# Minibinder variants against a DUF1488 domain-containing protein

The target is a DUF1488 domain-containing protein.

Target sequence: MPLTSGRFIGHEQDRGIIQFSMHDGAKEIPCAISTSAMDDLERGPQTRPEHREAQFTRLRDRIETRAASKYSACEFEGTPPGIVLRSIDFRG

Starting binder sequence: SPVERLERLIEQFRRVTRRERQGRGQFASLQDLLPYIELHALAAGEIARNGRASAEERRLARRLVRLTAVEQRYWARFQ

Computed backbone of the complex, before any changes:
């Protein structure tokens, strides 16, 4: 069963990341994406903090597709362990 | 290749969990180690059921699922 969408959790400004979740059936999988990765995906100026949720929503399909691919590859990291996406994950 | 990647993943999983059993591991507590093991079990299960994966990929994925089950049983003693 592939991962399914979860929810936007929040912006952790000190680390420059957006936290979100995805699901493997009933299991919630912690995920994060760097704010710089999102800005790079839109090729625009640095997005203001109050606009990060809207930005995530615009990019959701691309973000979740890449998170699912890393999940299938078991590329887990972080505390708690989960999926972390950075600009390099979208180059290629 | 996907097969080579799975082989390295299995080797890494065995190395990480062996070190945890020896008290020389990277996780501060079971709160982090158990989700690590569970994530491997879930993701490997997905590969094992993936009809687009090769037979060898599915075989290796099933081996990883079994390794995670062994670790889950071992660590259940300490919960």
């Amino acid at each position: 069963m592939p991962l399914t969408s979860g929810r936007f959790i929040g912006h952790e400004q000190d680390r420059g990341i957006i936290q979100f979740s995805m699901h493997d059936g009933a299991k919630e999988i912690p995920c994060a994406i760097s704010t710089s990765a999102m800005d790079d995906l839109e090729r625009g100026p640095q997005t203001r903090p109050e606009h990060r949720e809207a930005q995530f929503t615009r990019l959701r399909d691309r973000i979740e597709t890449r998170a699912a691919s890393k999940y299938s590859a078991c590329e887990f990291e972080g505390t708690p362990p989960g999926i972390v996406l950075r600009s390099i994950d979208f180059r290629g | 290749s996907p097969v080579e990647r799975l082989e390295r993943l299995i080797e890494q999983f065995r190395r990480v969990t062996r070190r945890e059993r020896q008290g020389r591991g990277q996780f501060a507590s079971l709160q982090d180690l158990l989700p690590y093991i569970e994530l491997h079990a879930l993701a490997a299960g997905e590969i094992a059921r993936n009809g687009r994966a090769s037979a060898e990929e599915r075989r290796l994925a099933r081996r990883l699922v079994r390794l995670t089950a062994v670790e889950q049983r071992y660590w259940a003693r300490f919960q």

All structures and effects on binding described here come from computer modelling rather than measurement.

## P35Q

Problem: With the starting binder as the reference, what does P35Q in helix 2 do?

Solution: It is expected to enhance affinity greatly, and this mutant becomes the reference. Pro35 only grazes target Pro81, whereas Gln35 rests against it and hydrogen-bonds to its backbone and to target Lys27. Removing a proline may also steady the helix.

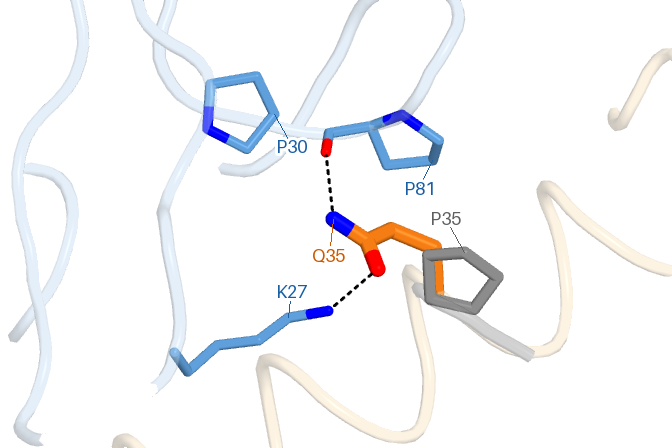
P35Q near target Lys27, Pro30 and Pro81, with the old side chain gray, the new one orange and target residues blue. These views use one predicted model apiece and draw its polar contacts as dashes; the discussion ignores those that don't recur across predictions.

## A43F

Problem: How does a larger side chain, A43F, fare in helix 2?

Solution: A large reduction in affinity is expected, so Ala43 stays. Alanine sits against target Tyr71, where a phenyl ring probably lacks room. The mutant cannot be placed reliably on the target, leaving its contacts unknown.

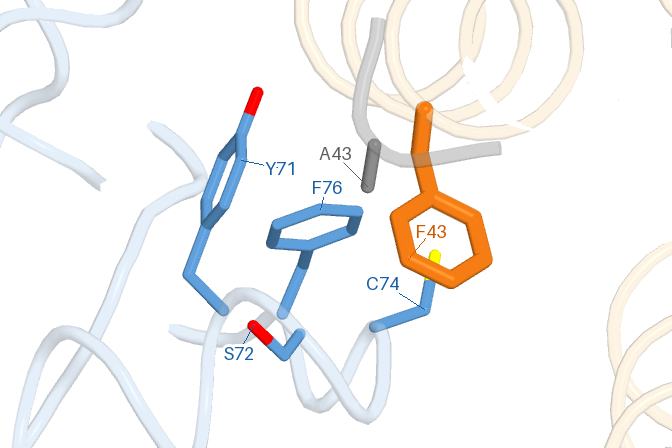
A43F with target Tyr71, Ser72, Cys74 and Phe76.

## E46D

Problem: What follows when E46D shortens an acidic side chain in helix 2?

Solution: Affinity is expected to be much enhanced, making this the reference. Glu46 hydrogen-bonds to the backbone of target Met1; Asp46 instead touches target Pro2. Both lie near the like-charged target Asp24. The shorter chain may let the helix settle better, since binder Leu39 also gains contact with target Ile29.

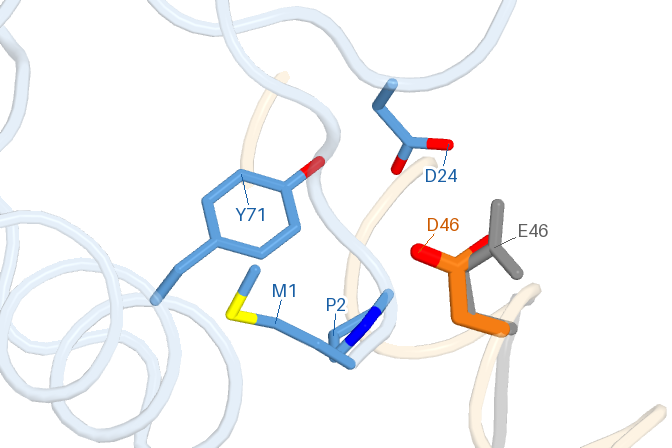
E46D beside target Met1, Pro2 and Asp24.

## H40V

Problem: Does removing a ring from helix 2 with H40V matter?

Solution: Little change in affinity is expected, and the reference stands. Valine lies against target Cys74 and Phe76 just as histidine does, suggesting that a small nonpolar group suffices.

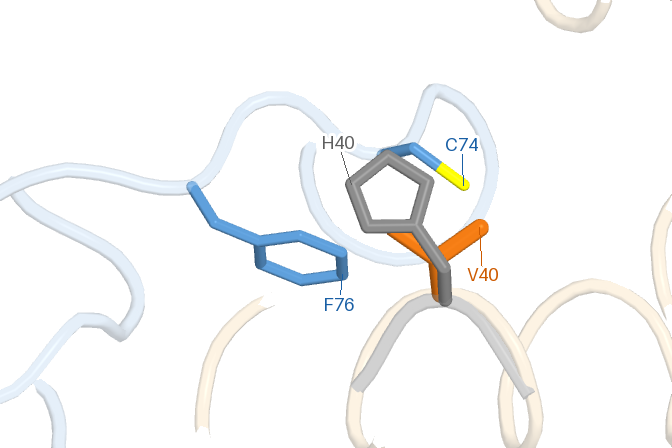
H40V with target Cys74 and Phe76.

## H40V and L42D

Problem: What if H40V is paired with L42D, also in helix 2?

Solution: The pair is expected to reduce affinity sharply and is dropped. Leu42's packing against target Lys27 gives way to a salt bridge from Asp42, and Val40 touches target Phe76 but not Cys74. The binder shifts, losing contacts that include its Glu38 salt bridge to the same lysine. Because H40V alone is neutral, L42D is the likely cause, perhaps because leucine better suits the lysine's hydrocarbon stem.

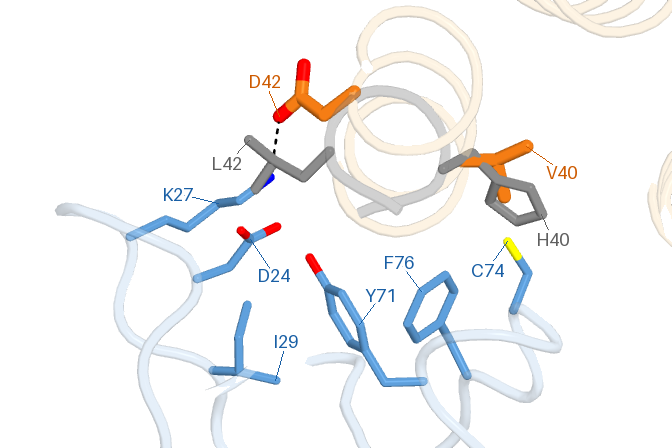
H40V and L42D with target Lys27, Ile29, Cys74 and Phe76.

## D46Y

Problem: How does D46Y, from acid to aromatic, affect binding through helix 2?

Solution: Expected affinity is greatly reduced, so Asp46 remains. Tyrosine keeps contact with target Pro2, removes the like charge near target Asp24 and hydrogen-bonds to the backbone of target Met1. These contacts do not explain the loss, though glutamate and tyrosine may both be too long here.

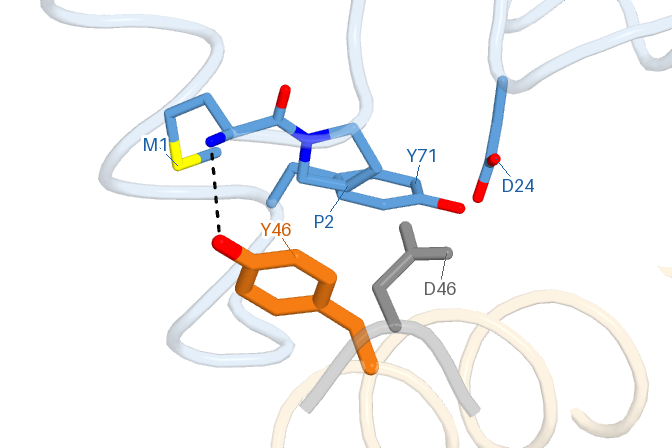
D46Y beside target Met1, Pro2 and Asp24.

## R5Q and L9A

Problem: What do R5Q and L9A do together in helix 1?

Solution: They are expected to enhance affinity, and both enter the reference. Gln5 meets target Ala73, whereas Arg5 has no stable partner. Ala9 only brushes target Ala73 and Cys74, against which Leu9 packs. Less bulk may let other residues approach: binder Ala43 now reaches target Phe76, and binder Leu64 reaches target Cys74. Neither change can be credited alone.

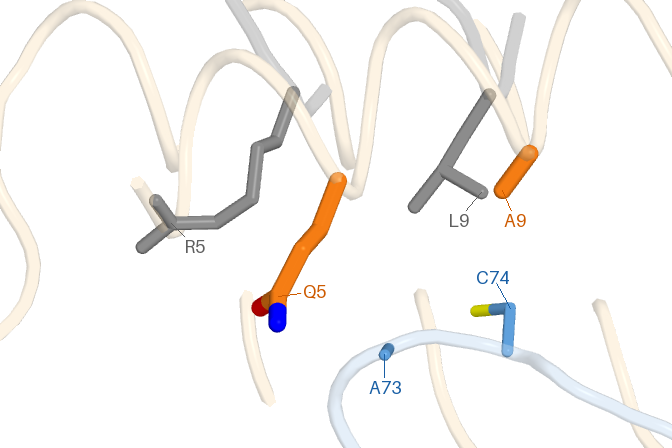
R5Q and L9A with target Ala73 and Cys74.

## Q5R and R66G

Problem: What happens when Q5R restores arginine in helix 1 alongside R66G in helix 3?

Solution: Affinity is expected to hold steady, and neither change is kept. Arg5 touches target Ala73 as Gln5 does, while position 66 makes no lasting target contact either way. This hints that L9A matters more in the preceding pair.

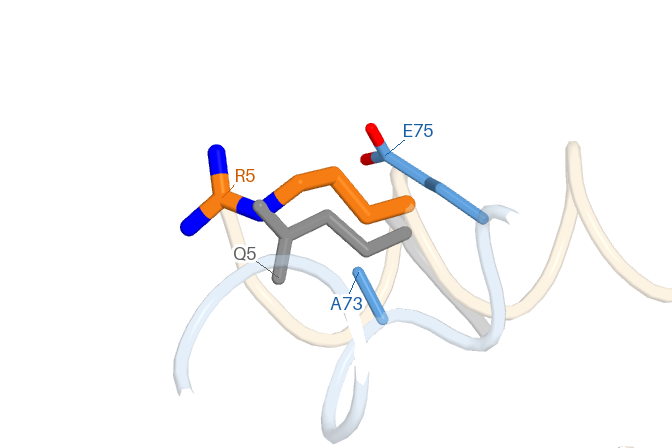
Q5R near target Ala73 and Glu75.

## L6Q

Problem: How does a polar change in helix 1, L6Q, fare?

Solution: It is expected to leave affinity about the same, so Leu6 stays. Leucine skims target Ser72, and glutamine hydrogen-bonds to that residue's backbone. The bond may merely repay the cost of taking an amide out of water.

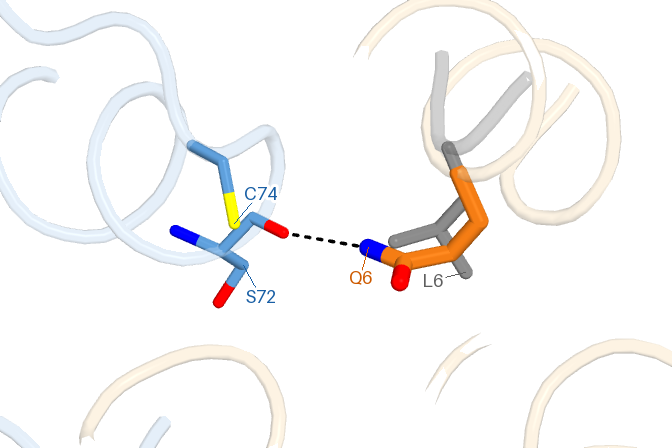
L6Q with target Ser72 and Cys74.

## A43P

Problem: What is the effect of A43P within helix 2?

Solution: This change is expected to reduce affinity severely and is discarded. Proline keeps alanine's contacts with target Tyr71 and Phe76 and adds target Cys74. However, it lacks the backbone NH used in helical hydrogen bonding and, like phenylalanine, may crowd a tight site.

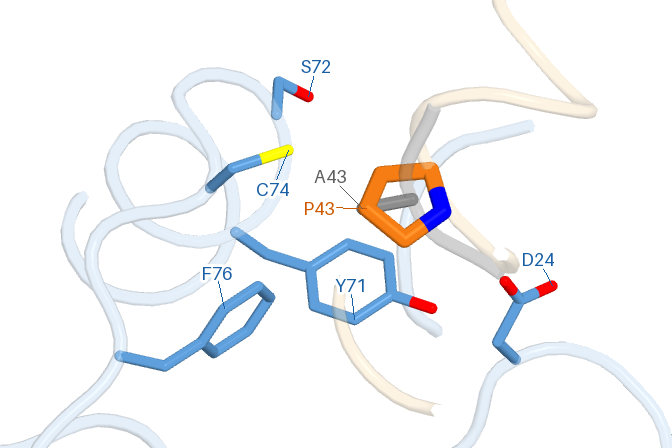
A43P among target Tyr71, Cys74 and Phe76.

## H40Y and N50D

Problem: What comes of combining H40Y in helix 2 with N50D in the following loop?

Solution: No real shift in affinity is expected, and the reference is unchanged. Tyr40 adds target Cys74 to histidine's contact with target Phe76, but binder Ala43 and Leu64 lose contacts with this patch, possibly cancelling the gain. Neither Asn50 nor Asp50 engages the target consistently.

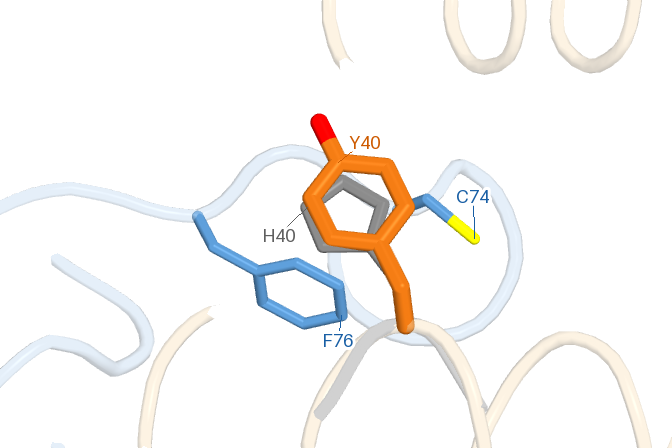
H40Y with target Cys74 and Phe76.

## N50R

Problem: Does a positive charge in that loop, N50R, make a difference?

Solution: Expected affinity hardly moves, so Asn50 is retained. Asparagine has no persistent target contact and arginine only grazes target Ser72, suggesting a peripheral position.

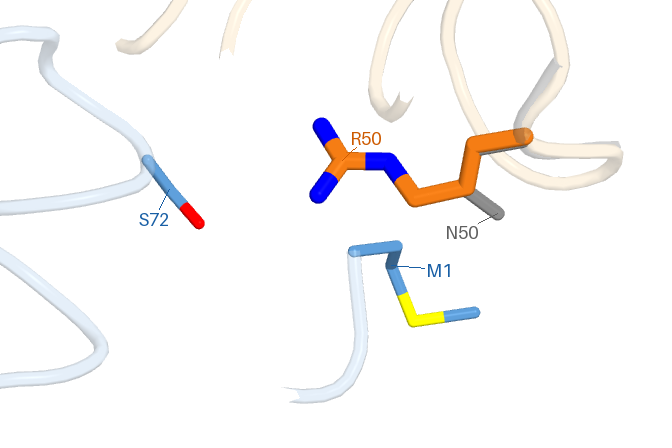
N50R near target Met1 and Ser72.

## H40F

Problem: How does the nonpolar ring of H40F compare in helix 2?

Solution: Similar affinity is expected, and His40 stays. Phenylalanine keeps the contact with target Phe76 and reaches target Cys74, which binder Leu64 releases. Every residue tried here touches that target phenylalanine, which may be all the position requires.

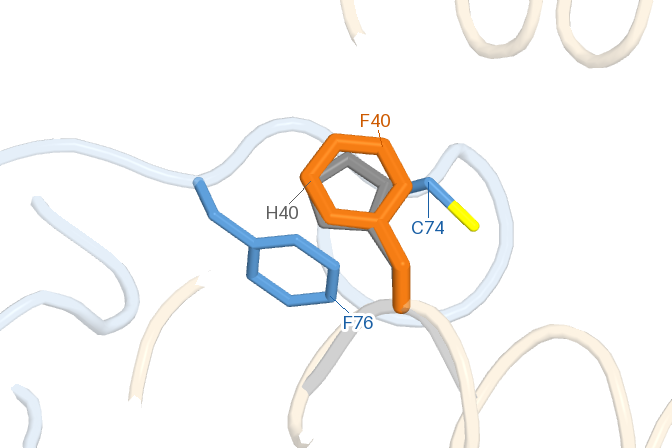
H40F with target Cys74 and Phe76.

## L39S

Problem: What happens when L39S puts a small polar residue in helix 2?

Solution: A steep reduction in affinity is expected, so Leu39 is kept. Leucine spans target Ile29, Phe76 and Pro81, while serine reaches only the phenylalanine. This probably leaves a hydrophobic patch poorly filled.

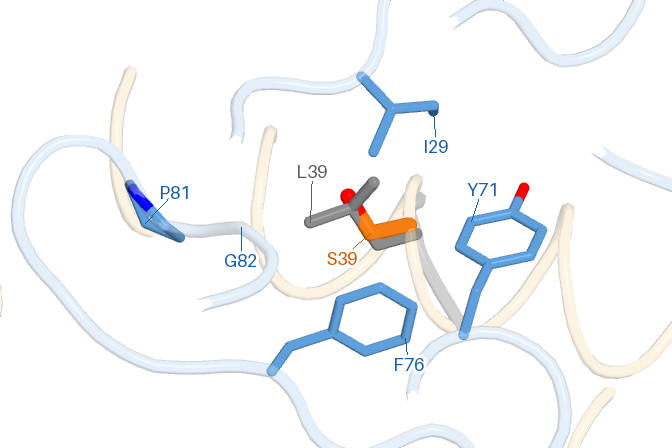
L39S among target Ile29, Phe76 and Pro81.

## E38L

Problem: What does removing a charge from helix 2 with E38L do?

Solution: Affinity is expected to be essentially unchanged, and Glu38 remains. Leucine gives up the salt bridge to target Lys27 but still lies against it, so packing may matter more than charge here.

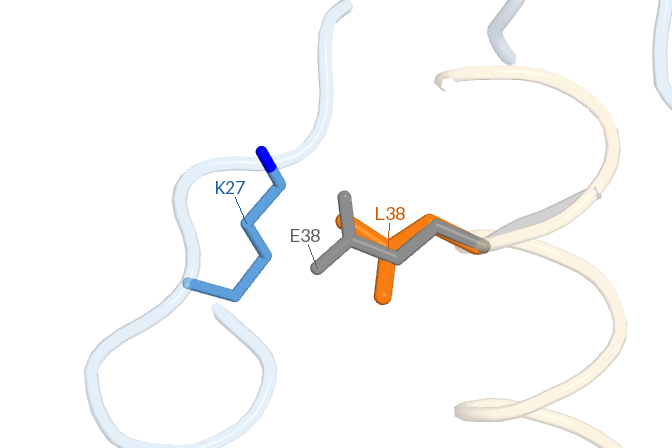
E38L beside target Lys27.

## Q5I

Problem: How does the hydrophobic change Q5I fare in helix 1?

Solution: The mutant is expected to bind about as well as the reference, which keeps Gln5. Isoleucine and glutamine both contact target Ala73, as arginine can, so this contact seems indifferent to polarity.

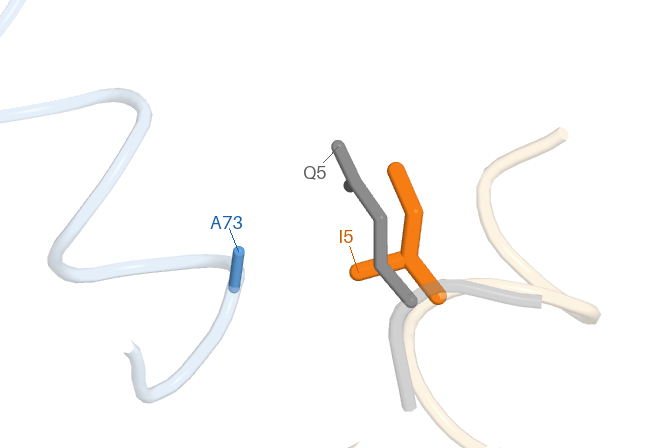
Q5I beside target Ala73.

## What this target wants from a binder

The best design carries R5Q, L9A, P35Q and E46D, which together are expected to enhance affinity greatly over the start.

Final binder sequence: SPVEQLERAIEQFRRVTRRERQGRGQFASLQDLLQYIELHALAAGDIARNGRASAEERRLARRLVRLTAVEQRYWARFQ

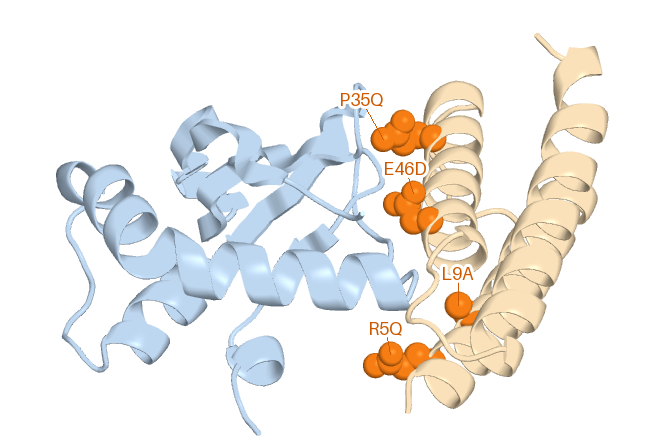
The final complex, with the target pale blue, the binder pale orange and side chains that differ from the start as orange spheres.

The predictions favor an interface carried by binder helix 2. Its core is hydrophobic: Leu39 against target Ile29, Phe76 and Pro81, Leu42 along target Lys27, and a small Ala43 against target Tyr71 and Phe76. Binder Tyr36 also touches target Phe76 and Pro81, though it is never varied.

On either side, they favor a short aspartate at binder position 46 and glutamine over proline at 35, although Gln35 packs against target Pro81 without its earlier hydrogen bonds in the final model. In helix 1 they favor Ala9 together with Gln5. Binder positions 5, 6, 38, 40, 50 and 66 tolerate the alternatives tried.

The predictions argue against serine at binder position 39, aspartate at 42, bulk or proline at 43, and longer side chains at 46. An added hydrogen bond or salt bridge does not by itself enhance expected affinity; fit appears to count for more.